The target is a discoidin domain-containing protein from Actinomycetes.

Target sequence: MTHTQAPTALTLDIALGEPRQISRVDLHTLDTERYPASSVGLRDWDVQARVDGQWRTVAQVRGNTAGMARSDFAPVTADAVRVSALASNGANDYTRIIEIEVRP

Starting antibody Fv, each chain numbered sequentially: VH: DVQLQESGPGLVKPSQSLSLTCTVTGYSITSENFLNWIRQFPGNKLEWMGYISNDGRTSYNPSLKSRISITRDTSKNQFFLQLNSVTTEDTATYYCAIEFIFPSYWGQGTLVTVSA VL: DIVLTQSPTIMSVSPGEKVTLTCSASSSVGKLDLYWYQQKPGSSPKVWIYSTSNLMSGVPARFSGSGSGTSYSLTISSMEAEDAASYFCLQPSSKSLTFGGGTKLELK

Folding the sequences together gives this model.
């Protein structure tokens, strides 16, 4: 997924194609020497999986200051993943997601 | 619309100080950003000089650190460059720029010639 | 800080020819941290390609960007007169903003 910079309270949906078993989502937020994650990165978000047409929350991240946050959860068979961005560390209401990885 | 305009003397004598003003309209300089000075030499090369952040912190190119000062006046929505002890090698077009991840809004640039 | 090297300094290209401009970094740069600027005479630089391969709005589809690690390129599939300009790469990830030395692209 390409870099996203948008107002906070953004939802991003990732279609997996066919339903597949997943148990891990990694979110990468902006984290460079010039732009540390603790200053500008995504702080709070929910991870949801679409299982049999219904969205289920599988992870919640609160207070993140790292450039990458790993979310592990009980395996589900899903055809989509949703990240609901709730807050950033920055002073402005901007969401800075670099990449979302969905893993079995 | 966001606009930036550089102003200041176009001619400075060696050993004196170069002082420039960036006037910003359509955007508050207290927003989350870096307010940059960037110069372009004869021959086209661009050099980042430094920034002042929205909360007043500064960061400077190490090659200029002993000679440069960047300040701002939030009430006038302006920020400033001072470069001390100039030589003819400081002759360049000086740009101010607003950076949000990358420099996206630039002024027109102002040519400053350092000559005896 | 990272040094970005662009060569050649000047490149002359006939209309319709494919153009490839290169940007080499002294150490690895993430794909999301490499930008290209276009500058025409008398104007300030403009962001042309962001995060290696994404065209800014209004940039013709004949432009593309690619690369990873220490090697990045901007390609024009078929040179047009309006593409004559200087092109600079940039990385904004270290404490300093680092620009490449630029390539002036001229129409032959």
């Amino acid at each position: 997924m390409t870099h996203t910079q948008a107002p906070t309270a953004l939802t991003l949906d990732i279609a997996l194609g066919e339903p597949r078993q997943i148990s891990r989502v990694d979110l990468h937020t902006l984290d460079t020497e010039r732009y540390p994650a603790s200053s500008v990165g995504l702080r709070d978000w929910d991870v949801q999986a679409r299982v049999d047409g219904q969205w289920r929350t599988v992870a919640q991240v609160r207070g993140n200051t790292a450039g990458m946050a790993r979310s592990d959860f009980a395996p589900v068979t899903a055809d989509a993943v949703r990240v609901s961005a709730l807050a950033s560390n920055g002073a402005n209401d901007y969401t800075r997601i670099i990449e979302i990885e969905v893993r079995p | 619309d966001v606009q930036l305009q550089e102003s200041g003397p176009g001619l400075v004598k060696p050993s004196q100080s170069l002082s420039l003003t960036c006037t910003v309209t359509g955007y508050s300089i207290t927003s989350e950003n870096f307010l940059n000075w960037i110069r372009q030499f004869p021959g086209n090369k661009l050099e980042w000089m430094g920034y002042i952040s929205n909360d007043g912190r500064t960061s400077y190119n190490p090659s200029l650190k002993s000679r440069i000062s960047i300040t701002r006046d939030t009430s006038k929505n302006q920020f400033f460059l001072q470069l001390n002890s100039v030589t003819t090698e400081d002759t360049a077009t000086y740009y101010c720029a607003i950076e949000f991840i990358f420099p996206s809004y630039w002024g027109q640039g102002t040519l400053v010639t350092v000559s005896a | 800080d990272i040094v970005l090297t662009q060569s050649p300094t000047i490149m002359s290209v006939s209309p319709g020819e494919k153009v490839t401009l290169t940007c080499s970094a002294s150490s690895s740069v993430g794909k999301l941290d490499l930008y290209w600027y276009q500058q025409k005479p008398g104007s300030s630089p403009k962001v042309w390609i962001y995060s290696t391969s994404n065209l800014m709005s209004g940039v013709p589809a004949r432009f593309s960007g690619s690369g990873s690690g220490t090697s990045y390129s901007l390609t024009i599939s078929s040179m047009e007169a309006e593409d004559a300009a200087s092109y600079f790469c940039l990385q904004p990830s270290s404490k300093s903003l680092t620009f490449g030395g630029g390539t002036k692209l001229e129409l032959k």

Every structure and binding effect here is a computer prediction, not a measurement.

Problem: VH F100 in CDR-H3 rests against target Q5 and Y94, and VL L97 in CDR-L3 against target R34. What does VH F100I + VL L97F do?

Solution: Predicted affinity is about unchanged, so the starting design remains the incumbent. The pose shifts, with VH I100 only grazing target Y35 and VL F97 still meeting target R34. Contacts gained by VH I101 may offset those lost by VH F34.

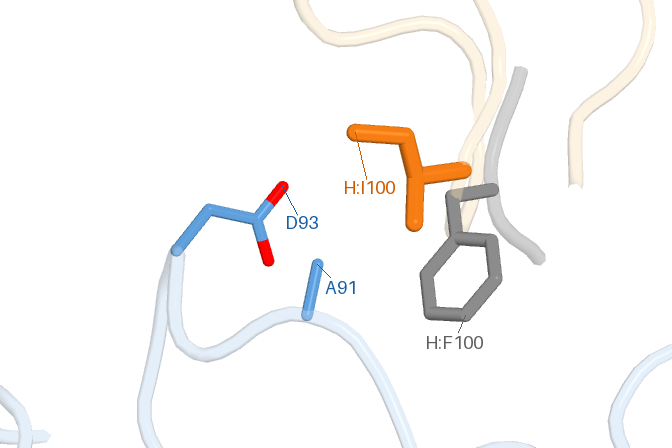
VH F100I near target A91 and D93, with the old binder overlaid on the new pose; old side chains are gray, new ones orange and target residues blue. These views use one predicted model apiece and draw its polar contacts as dashes; only those that persist from model to model count as bonds in the text.

Problem: VH I101 touches target Q5, Y35 and R96, VL L32 touches target H3 and I98, and VL P92 skims target R34 and Y35. How does VH I101L + VL L32Y + VL P92D fare?

Solution: The combination is computed to be unfavorable and is dropped. No reliable pose emerges. Reshaping two hydrophobic contacts while adding a charge may spoil the fit, but no single mutation can be blamed.

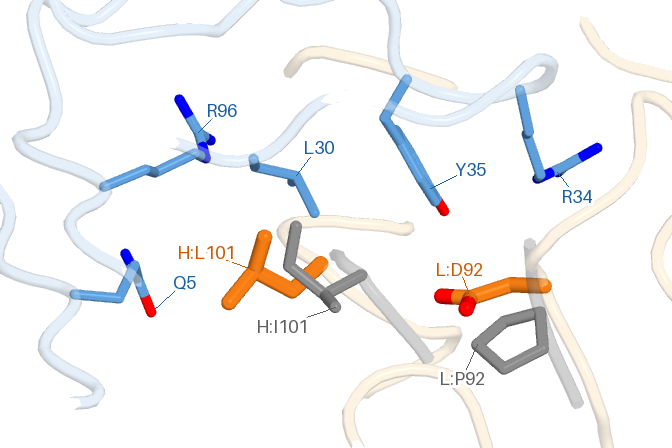
VH I101L and VL P92D with target Q5, L30, R34, Y35 and R96.

Problem: VL S51 in CDR-L2 just reaches target H3. What follows from VL S51I?

Solution: Predicted affinity is higher, making this the incumbent. The isoleucine lightly touches target L30 and I98, and VL L32 and D33 now meet target T32, although VH N36 loses its hydrogen bond to target R34. A nonpolar side chain probably suits this hydrophobic patch better than a hydroxyl.

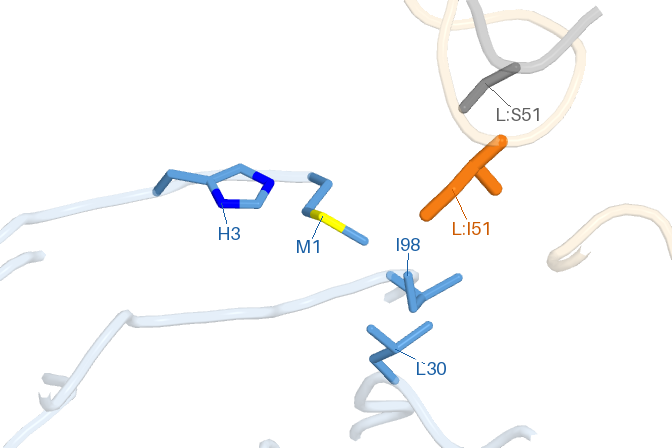
VL S51I with target M1, H3, L30 and I98.

Problem: VH Y27 in CDR-H1 brushes target N92, while VL L97 lies against target R34. What about VH Y27L + VL L97E?

Solution: Predicted affinity is much lower, and the incumbent stays. The complex cannot be placed confidently. Glutamate could in principle pair with arginine, but target R34 already has a salt bridge to VH E99 and may need a nonpolar neighbor here. The VH mutation could also contribute.

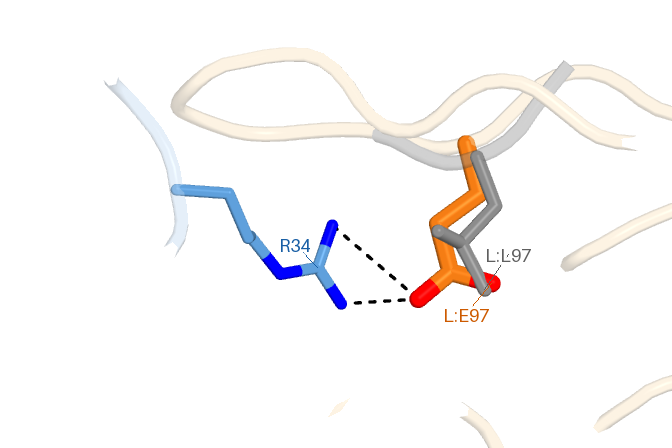
VL L97E with target R34.

Problem: VH F34 in CDR-H1 contacts target R34, and VH P103 in CDR-H3 has no lasting target contact. How does VH F34Y + VH P103S compare?

Solution: The pair is computed to be favorable and becomes the incumbent. VH Y34 lies against target R34 and Y35, while VH S103 makes no steady contact. VH I101 trades its backbone hydrogen bond to target Y35 for contact with V40, and VH F102 gains target H3 and L30. Removing proline may let the loop settle differently, though either mutation could be responsible.

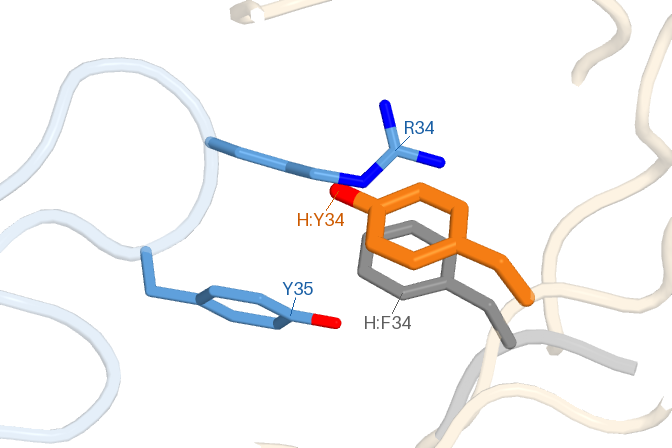
VH F34Y with target R34 and Y35.

Problem: VL L97 still sits against target R34. What happens with VL L97Q alone?

Solution: Predicted affinity is far lower, so leucine stays. No dependable pose is found. Since phenylalanine is tolerated in one design, while those with glutamate or glutamine fare badly, this position appears to need a hydrophobic side chain.

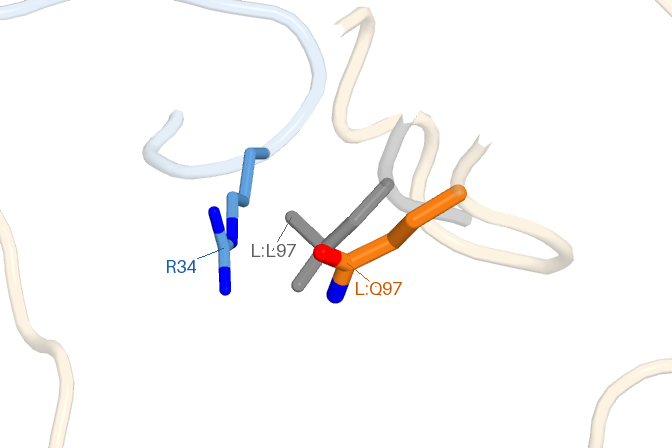
VL L97Q with target R34.

Problem: VL N54 in CDR-L2 grazes target M1 and H3. What is the effect of VL N54M?

Solution: The mutation is computed to be neutral and is not kept. Methionine makes fuller contact with target H3, but extra contact near the chain's end seems to count for little.

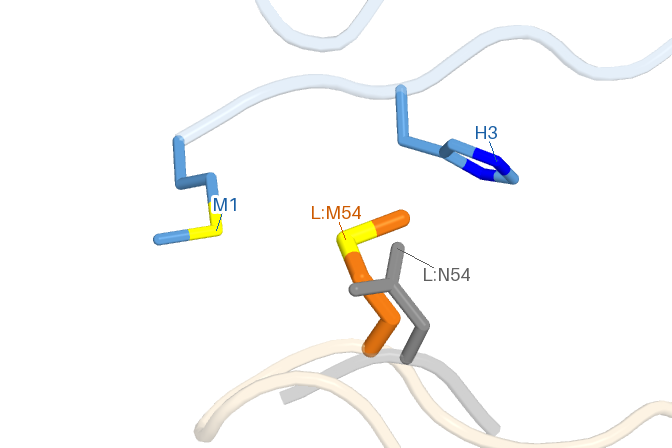
VL N54M with target M1 and H3.

Problem: VH F102 in CDR-H3 presses against target H3, Q5 and L30. Where does VH F102S lead?

Solution: It is computed to be strongly unfavorable, and the incumbent holds. The pose becomes uncertain. Serine is small and polar, and probably cannot cover the surface the ring buries.

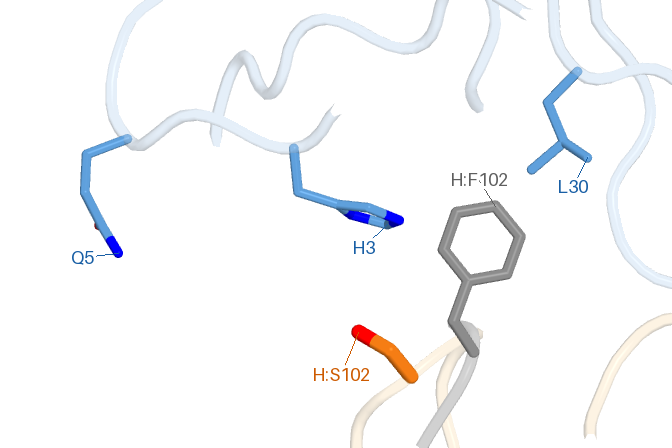
VH F102S with target H3, Q5 and L30.

Problem: VL K31 in CDR-L1 has no stable target contact. In CDR-L3, VL S94 touches target E33 and VL S96 forms a backbone hydrogen bond to target R34. What comes of VL K31Y + VL S94K + VL S96Q?

Solution: Predicted affinity is lower, and all three are discarded. Each new residue only skims the target, and the lysine forms no salt bridge with target E33. The VL S96 hydrogen bond disappears, and VH F102 loses target H3 and L30. The larger side chains may hinder close approach, but their effects cannot be separated.

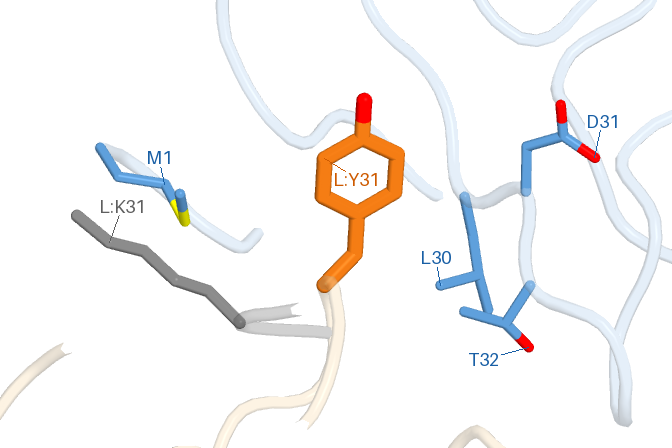
VL K31Y with target M1, L30, D31 and T32.

Problem: VH Y34 leans on target R34 and Y35. How does VH Y34E perform?

Solution: The mutation is computed to be unfavorable, so tyrosine remains. The glutamate forms a salt bridge with target R34 and a hydrogen bond to Y35, but VH E99 loses those same interactions. The design apparently gives up an aromatic ring merely to duplicate an existing acid.

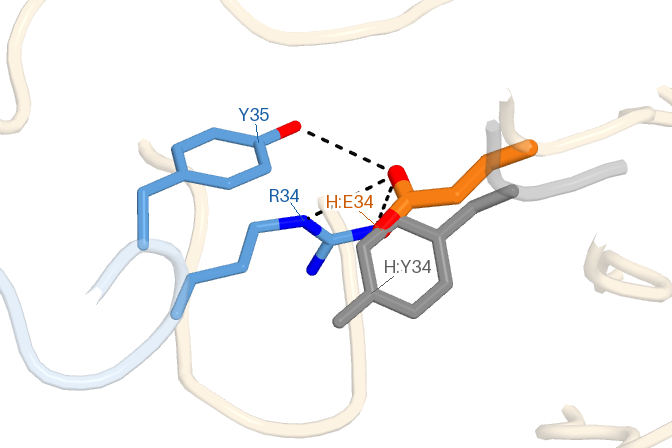
VH Y34E with target R34 and Y35.

Problem: VH Y34 contacts target R34 and Y35, and VH I101 contacts target L30, Y35, V40 and R96. What does VH Y34K + VH I101P bring?

Solution: Much lower predicted affinity leaves the incumbent in place. There is no trustworthy pose to inspect. Lysine may repel target R34, and proline may distort CDR-H3; either or both could matter.

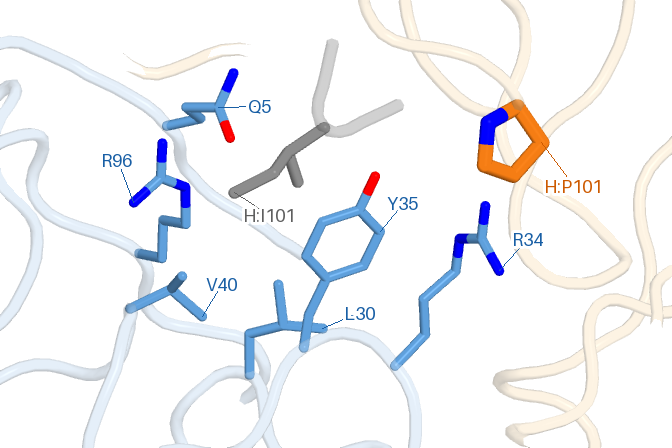
VH I101P, overlaid on the earlier design's pose, with target Q5, L30, R34, Y35, V40 and R96.

Problem: Alongside VH Y34, VH N36 lightly touches target R34, while VL L32 in CDR-L1 meets target T32 and I98. What about VH Y34W + VH N36W + VL L32S?

Solution: This set is computed to be highly unfavorable and is set aside. Its binding mode is unresolved. Two tryptophans could crowd target R34, and serine removes a hydrophobic contact, but neither explanation is tested alone.

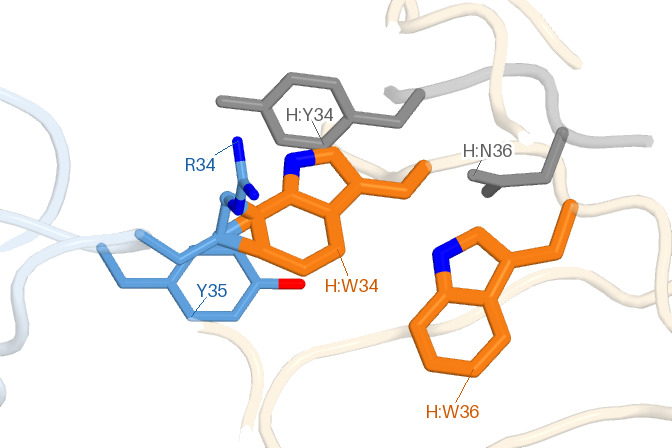
VH Y34W and VH N36W with target R34 and Y35.

Problem: VH I101 spans target L30, Y35, V40 and R96. What does VH I101V change?

Solution: Predicted affinity is higher, and this design takes over as incumbent. Valine keeps only target Y35 and R96 as close contacts, while neighboring VH F100 gains a backbone hydrogen bond to target Y35. A shorter side chain that keeps isoleucine's branching near the backbone may seat the loop better.

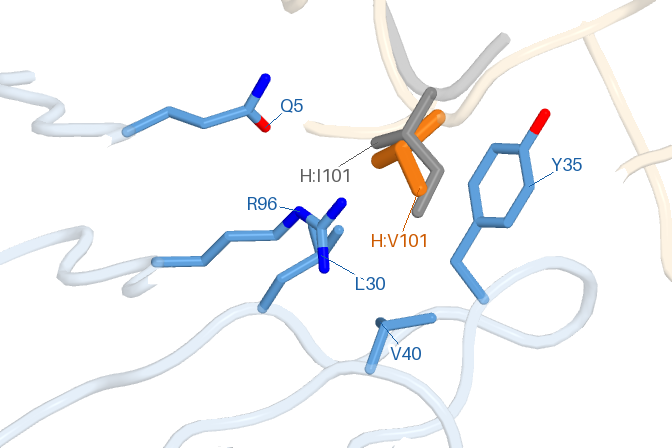
VH I101V with target Q5, L30, Y35, V40 and R96.

Problem: VH R57 in CDR-H2 makes no steady target contact, the VH F100 backbone bonds to target Y35, and VL P92 touches target R34. How does VH R57S + VH F100L + VL P92L fare?

Solution: The trio is computed to be favorable and forms the new incumbent. VH S57 remains out of contact, VH L100 keeps the backbone bond, and VL L92 rests on target Y35. Nonpolar contact with that ring may help, but the credit cannot be divided.

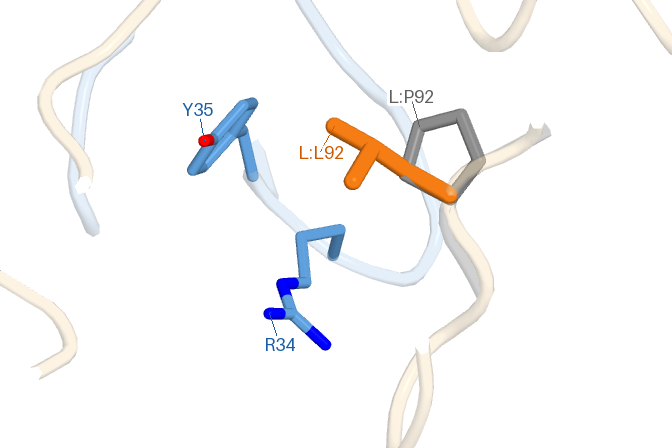
VL P92L with target R34 and Y35.

Problem: VH Y34 now hydrogen-bonds to the backbone of target R34, besides touching R34 and Y35. What does VH Y34F do?

Solution: Predicted affinity is essentially level, and the incumbent keeps its tyrosine. Phenylalanine retains both contacts without the hydrogen bond, while VL Y50 gains one to target H3. The ring seems to matter more than the hydroxyl.

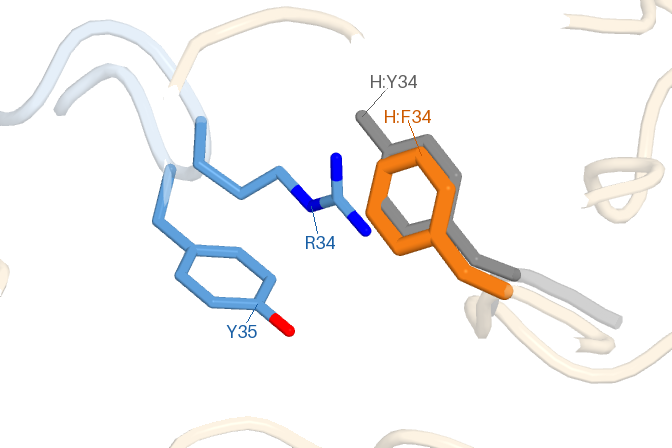
VH Y34F with target R34 and Y35.

The best design carries VH F34Y + R57S + F100L + I101V + P103S and VL S51I + P92L. Its modelled interface is confident, and its predicted affinity is far higher than the starting design's.

Final sequence: VH: DVQLQESGPGLVKPSQSLSLTCTVTGYSITSENYLNWIRQFPGNKLEWMGYISNDGSTSYNPSLKSRISITRDTSKNQFFLQLNSVTTEDTATYYCAIELVFSSYWGQGTLVTVSA VL: DIVLTQSPTIMSVSPGEKVTLTCSASSSVGKLDLYWYQQKPGSSPKVWIYITSNLMSGVPARFSGSGSGTSYSLTISSMEAEDAASYFCLQLSSKSLTFGGGTKLELK

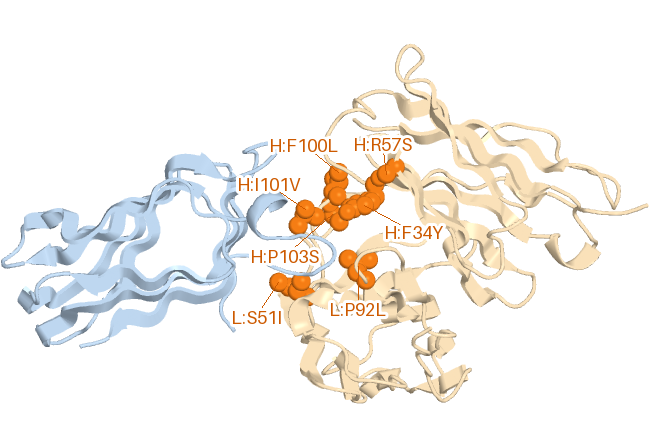
The final complex, with the target pale blue, the binder pale orange and side chains that differ from the start as orange spheres.

What does this target want? The predictions favor a binder built around target R34 and Y35: an acid at VH 99, tyrosine or phenylalanine at VH 34, and a hydrophobic residue at VL 97. Backbone hydrogen bonds from VH 100 and the small serines at VL 93 and 96 complete this center, with leucine at VL 92 against target Y35. Nearby, they favor compact valine at VH 101, phenylalanine at VH 102 against target H3, Q5 and L30, and nonpolar residues at VL 32 and 51. They disfavor a polar residue at VL 97, a charge at VH 34 and serine at VH 102. Extra bulk around target E33 and R34 and proline at VH 101 also look risky, though these appear only in combined mutations.